The target is a HigA-family addiction module antidote protein from Dyella telluris: MMLLSIHPQLRIDDDVPLRAPATVLQLDHMIPEALTVAQLARRSGIPAWHLHRLLTGQPLYAEEAFRLAAALHTSPLYWLMLQARHDLEKFRRESMPGGLGVHST

The starting design is a minibinder of 69 residues: SEEEIFRRFLEMVKEEGLLQDEEMEVLFRKAFNGFMEVAARGLSPEEILEVLKPDLRQLAKEGSFFLAQ

This is the structural model for those sequences.
């Protein structure tokens, strides 16, 4: 009965651009709902300074996932899955290009 | 135990048709671990699963989060 499709940001797929959780928050939720950071902060309980950090790419952890889910009427798992996917893809990029492993200090 | 809760969570994931390969299981484990960091602060194992169940149903209804189609 249900029509199912795959959200591109939840699949690990070479043909689909992987968007960071911050990009999904902004492009798929805040812009379509015309939400400012101040409005989202009041609705979610996440301080505005913290939302700004999330929007610049700071990792999204469990507290933010629960608060965003409540404010945006999504599931907390949605945000946690997005972050997990982003982290896994980052690991693959750092581990697979040339097989040399991570060169960071 | 947390592993027991995860196994029951995965059974719920399977029931919703969301556990399609090993990679999805890895993603669900990572997401579950994050979920437990918050939930363990005030919920019993049964309360955790009761919160996760409707969450999974919403993900399944949205359909756009996973393979299958």
């Amino acid at each position: 009965m249900m029509l199912l499709s795959i959200h591109p940001q939840l699949r690990i797929d070479d043909d689909v651009p992987l968007r960071a959780p911050a990009t999904v928050l902004q492009l798929d939720h805040m812009i379509p709902e015309a939400l400012t950071v101040a409005q989202l902060a009041r609705r979610s309980g996440i301080p505005a300074w913290h939302l700004h950090r999330l929007l610049t790419g700071q990792p999204l952890y469990a507290e933010e996932a629960f608060r965003l889910a409540a404010a945006l009427h999504t599931s907390p798992l949605y945000w946690l899955m997005l972050q997990a996917r982003h982290d896994l893809e980052k690991f693959r990029r750092e581990s697979m290009p040339g097989g040399l492993g991570v060169h960071s200090t | 135990s947390e592993e027991e809760i995860f196994r029951r969570f995965l059974e719920m994931v399977k029931e919703e048709g969301l556990l399609q390969d090993e990679e999805m299981e890895v993603l669900f484990r990572k997401a579950f671990n994050g979920f437990m960091e918050v939930a363990a602060r005030g919920l019993s194992p049964e309360e955790i699963l009761e919160v996760l169940k409707p969450d999974l149903r919403q993900l399944a209804k949205e359909g756009s989060f996973f393979l299958a189609q």

The site is largely helical, with a hydrophobic surface that includes target F66, L77, Y78, L80 and M81. The binder lays its second and third helices across it, while binder D55 hydrogen-bonds to target S75. All structures and binding effects described here are computed, not measured. Each round modifies the parent sequence, the best design so far.

In round 1, for Q20V with D55E, predicted binding to the target is higher. Loop position 20 makes no stable contact before or after. On the third helix, E55 retains a hydrogen bond to target S75 and packing against L77 as the binder shifts. The longer acidic side chain may suit this site, but its effect cannot be separated from that of Q20V. Both substitutions are kept.

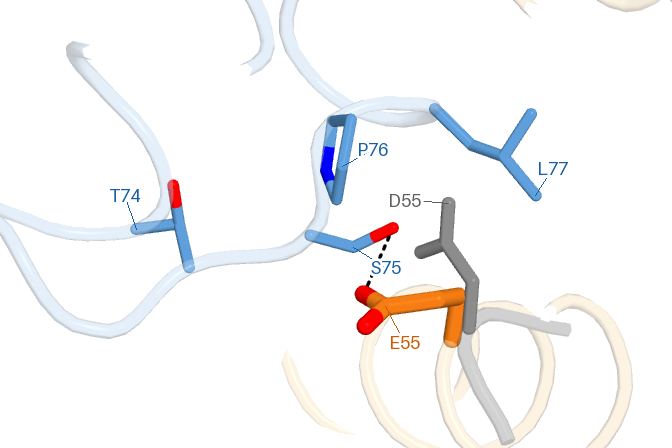
D55E beside target S75 and L77, with the old side chain gray, the new one orange and target residues blue. Throughout, dashed lines are the polar contacts of just the one model drawn; the discussion ignores those that don't recur across predictions.

In round 2, the F35V, E62Y and F66L variant is likely to bind far less avidly than the parent sequence. In the parent, binder F35 rests against target F66, and binder E62 hydrogen-bonds to the backbone of target S75. The binder's own F66 has no stable partner. Losing either interaction could matter, but the variant cannot be placed reliably on the target. It is discarded.

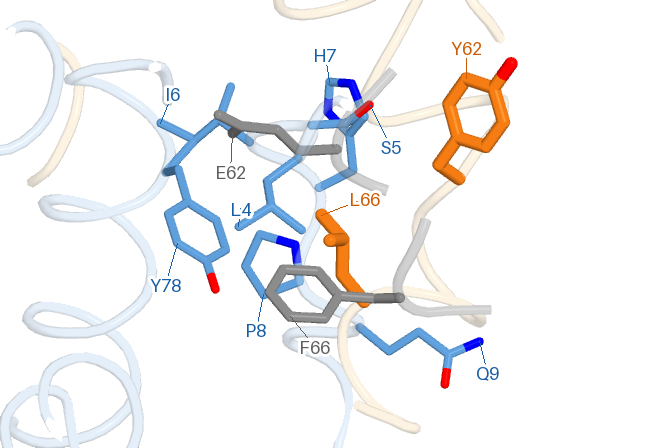
Binder F66L and E62Y near target H7, Q9 and Y78.

Round 3 builds E2Y, A60K and F66Y into the parent sequence, and the variant is predicted to be the stronger binder. Positions 2 and 60 form no lasting target contacts. Binder Y66, however, now packs against target Y78 and hydrogen-bonds to it. The added hydroxyl is a plausible source of the gain, though it is not tested alone. All three substitutions carry forward.

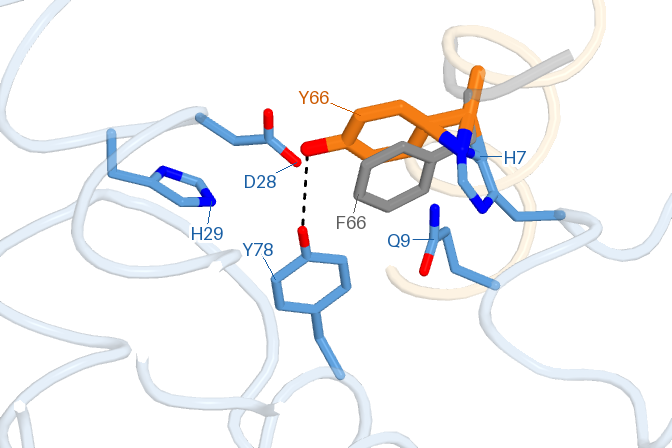
Binder F66Y with target H7, Q9 and Y78.

If E23N and K30R are made, as in round 4, binding is likely to be comparable. Despite a shift in pose, both second-helix positions keep their partners, target I12 and A84 respectively, which may explain the tolerance. The parent sequence stays.

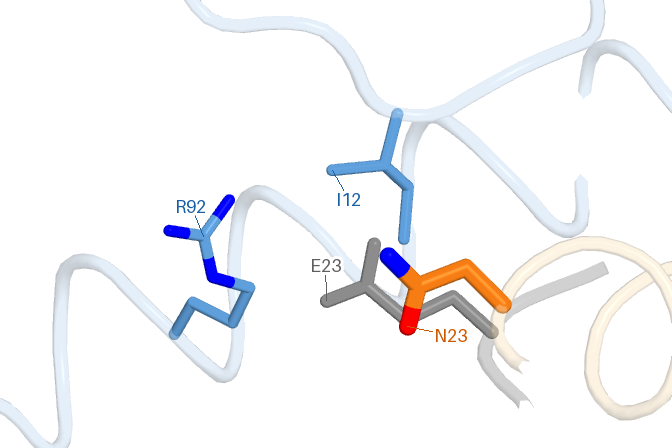
E23N near target I12 and R92.

In round 5, the G17I and G34Y variant is predicted to perform far worse than the parent sequence. Loop residue G17 only grazes target S5, while G34 on the second helix just reaches target A62, F66 and L80. No dependable complex emerges for the variant. A tyrosine may not fit where glycine faces the target, or the loop may need glycine's flexibility. Neither substitution is kept.

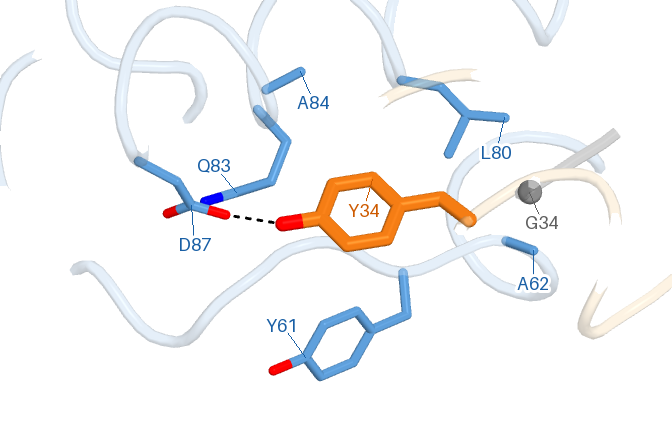
G34Y among target A62, L80 and Q83.

In round 6, for K30I, A31L and F35Q, predicted binding is much lower. The parent's three residues form a strip along the second helix: K30 meets target A84, A31 meets target L80 and M81, and F35 covers target F66, P76 and L77. Polar glutamine is probably a poor match for that last patch, although the variant yields no trustworthy pose to confirm it. The set is dropped.

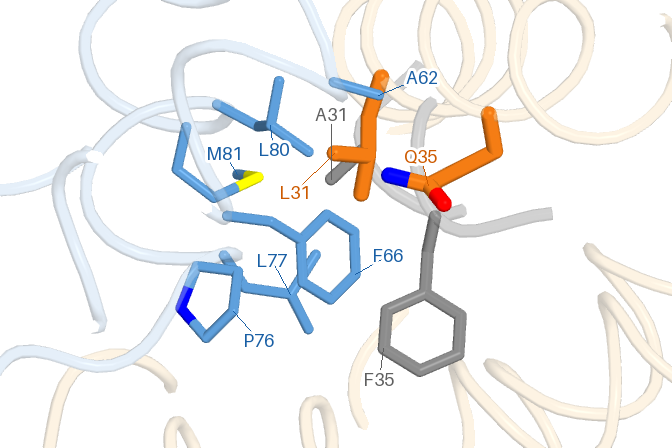
A31L and F35Q facing target F66, L77, L80 and M81.

The F28M and F35I variant of round 7 is likely to bind far less avidly than the parent sequence. It removes two aromatic rings from the second helix, including the one lying against target I6 and M81, and its placement becomes uncertain. Both replacements are hydrophobic, so size and shape appear to matter too. The parent is retained.

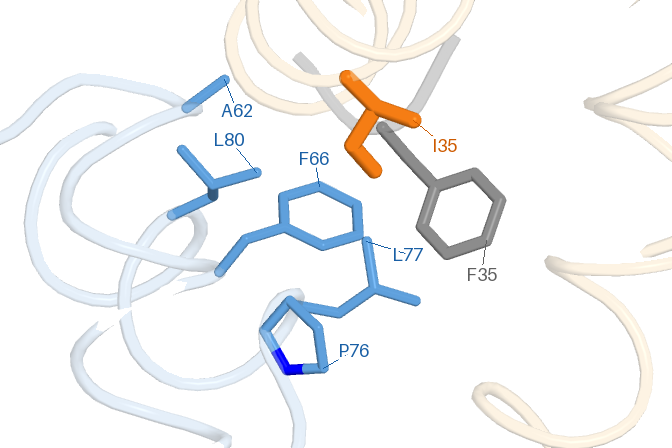
F35I beside target F66, P76 and L77.

Round 8 introduces E23K, L56R and S64K, giving a much weaker predicted binder. In the parent, E23 touches target I12, L56 brushes target L77, and S64 has no regular partner. Arginine may be costly beside the hydrophobic patch, and K23 might repel target R92, but without a reliable pose these remain guesses. All three are rejected.

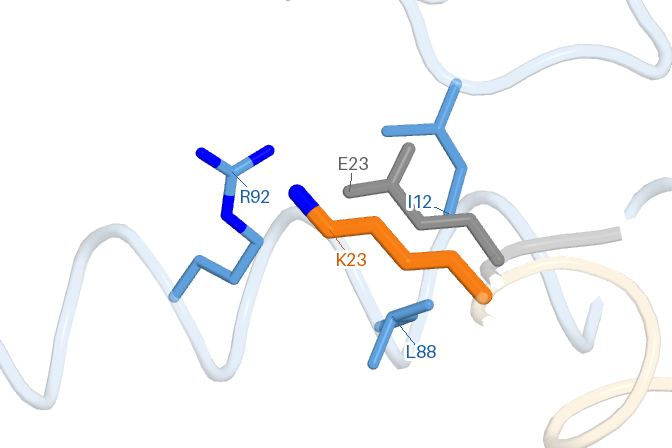
E23K near target I12, L88 and R92, with the variant overlaid on the parent's pose.

If L19Y and E62K are made, as in round 9, binding is likely to be poorer. Neither residue at loop position 19 holds a contact here. On the third helix, K62 still meets target Y78 but loses glutamate's contact with T74 and hydrogen bond to the S75 backbone. Lysine's charged amine cannot accept a hydrogen bond, which may explain the decline, although the pose also moves. The pair is set aside.

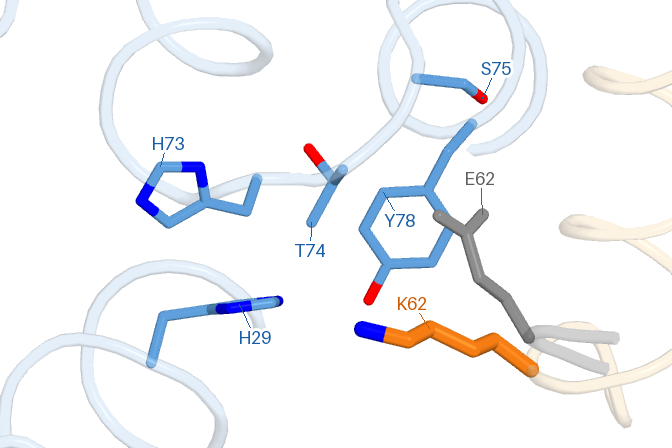
E62K beside target T74, S75 and Y78.

In round 10, the E23A and S64A variant is predicted to perform worse against the target. Shortening binder residue 23 removes its contact with target I12, while position 64 remains unengaged. Asparagine preserves that contact in round 4, suggesting that reach is useful here. A new contact between binder K30 and target L88 apparently does not compensate, and the parent sequence stands.

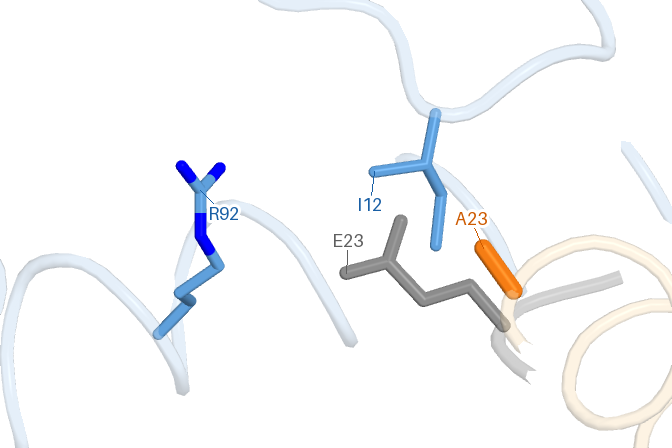
E23A near target I12 and R92.

In round 11, for A31V, E50R and G63L, predicted binding is higher. Binder V31 keeps alanine's contacts with target L80 and M81 and adds L77. On the third helix, G63 merely skims target H7, whereas L63 packs against target L10 and Y78. Position 50 has no stable contact either way. The pose adjusts and binder F35 leaves target P76, but the added hydrophobic packing plausibly outweighs this. All three substitutions enter the parent sequence.

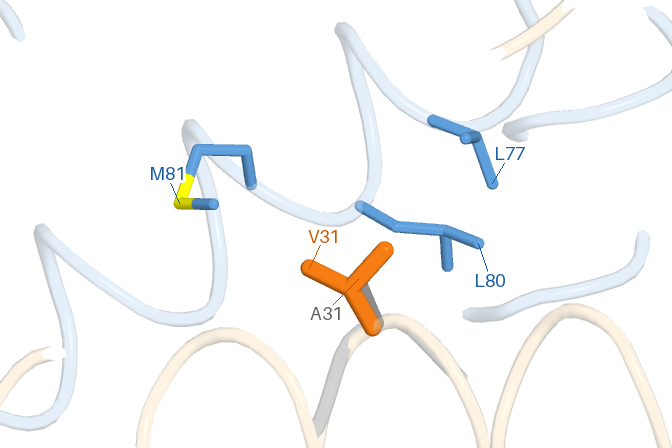
A31V against target L77, L80 and M81.

The E55D, L59F and K60A variant of round 12 is likely to bind far less avidly than this parent. Before substitution, E55 hydrogen-bonds to target S75, L59 lies against target L77 and Y78, and K60 hardly reaches the target. A shorter acid could weaken the bond and a rigid ring could crowd the packing, but no credible complex is available to distinguish these causes. The variant is discarded.

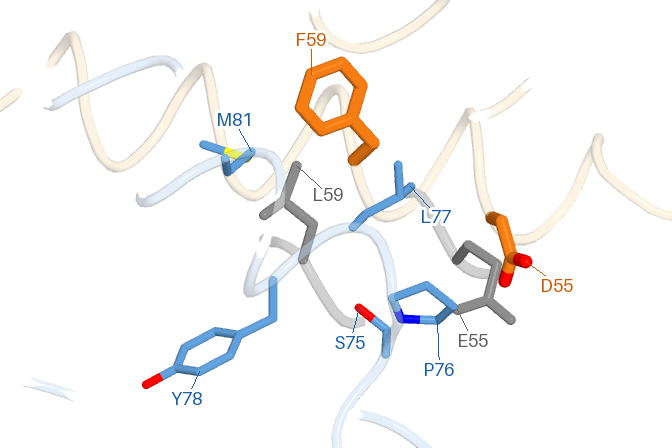
E55D and L59F beside target S75, L77 and Y78.

Round 13 builds M24P, F35L and L56Y from the parent sequence, and the result is predicted to be much the weaker binder. It replaces side chains that contact target L10 and R11 (binder M24) and target F66 and L77 (binder F35), and no clear binding mode remains. Proline may also disturb the second helix, and Y56 may crowd target L77. None is adopted.

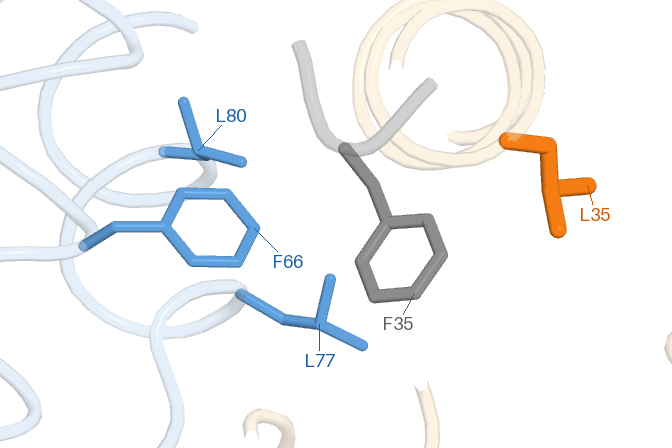
F35L near target F66, L77 and L80, with the variant overlaid on the parent's pose.

If E55V and L63N are made, as in round 14, binding is likely to be far poorer. Valine's side chain cannot hydrogen-bond to target S75, and asparagine offers little nonpolar surface to target L10 and Y78. Either could be responsible, since the variant's position on the target is unresolved. The parent sequence is unchanged.

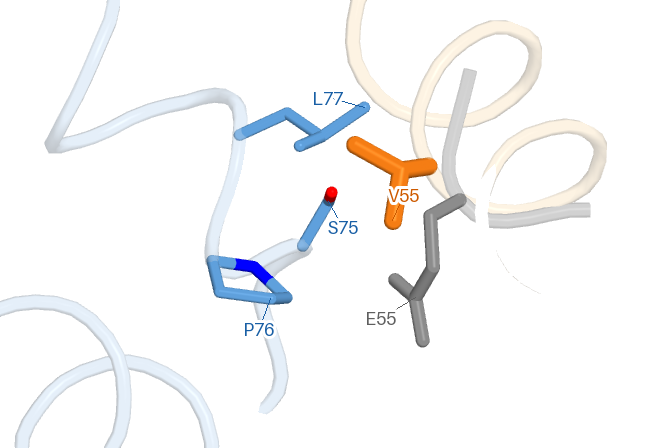
E55V near target S75, P76 and L77, with the variant overlaid on the parent's pose.

In round 15, the M24H and V38Y variant is expected to perform worse than the parent sequence. Binder Y38 adds target E63 to its existing partners, A62 and F66. Binder H24, however, trades methionine's packing against target L10 and R11 for glancing contact with I6 and L10. That loss or the accompanying shift in pose may outweigh the gain, and neither substitution is kept.

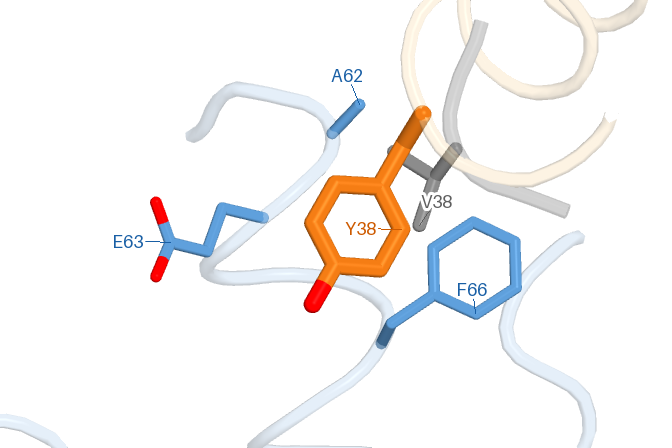
V38Y against target A62, E63 and F66.

In round 16, for A39S with E55D, predicted binding is lower. Binder residue 39 still touches target F66, but now brings a polar hydroxyl near the ring. D55 keeps its backbone hydrogen bond to target S75 and loses the side-chain one. Aspartate does bond to S75 in the starting design, so any shortfall in reach probably depends on the pose. The pair is rejected.

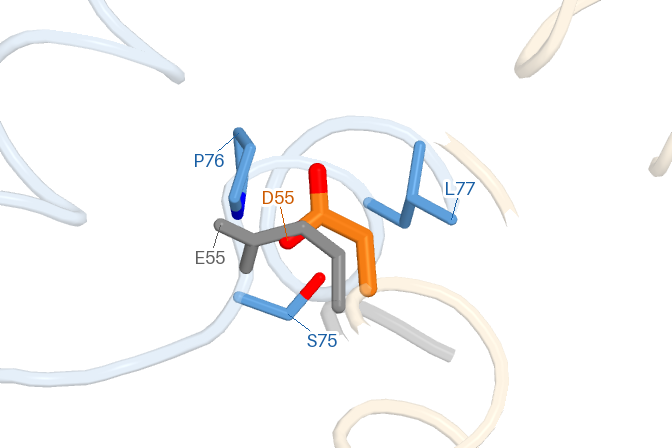
E55D beside target S75, P76 and L77.

The best design is that of round 11, predicted to bind far better than the start, with a confidently modelled interface. It carries E2Y, Q20V, A31V, E50R, D55E, A60K, G63L and F66Y: SYEEIFRRFLEMVKEEGLLVDEEMEVLFRKVFNGFMEVAARGLSPEEILRVLKPELRQLKKELSFYLAQ

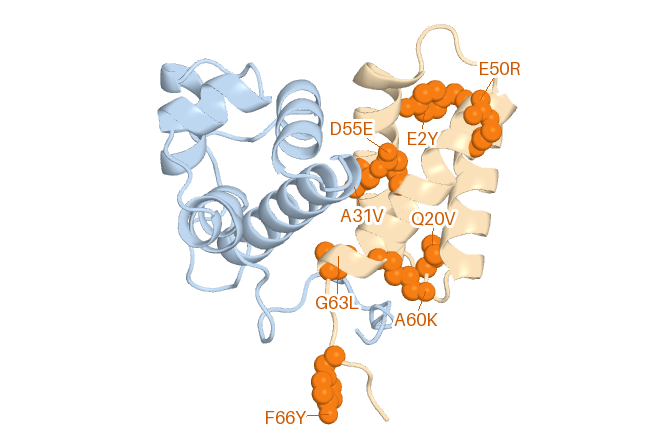
The final complex, with the target pale blue, the binder pale orange and side chains that differ from the start as orange spheres.

The predictions favor a binder that covers the target's hydrophobic surface with closely fitted side chains. On the second helix, this means nonpolar M24, L27 and F28, a compact V31 against target L77, L80 and M81, and aromatic F35 with small V38 and A39 around target F66. On the third, leucines at 59 and 63 pack against target Y78, while glutamates at 55 and 62 hydrogen-bond to target S75. At the rim, binder D21 and E23 form salt bridges with target R11 and R92. Binder Y66 holds no steady contact in the final model, so its value is uncertain.

The predictions disfavor replacing F35, since every variant lacking it fares far worse. They also discourage shortening or removing the glutamates at 55 and 62, placing polar groups against the hydrophobic surface, and adding bulk at binder positions 34, 56 or 59. Because every round combines substitutions, each of these preferences remains an inference.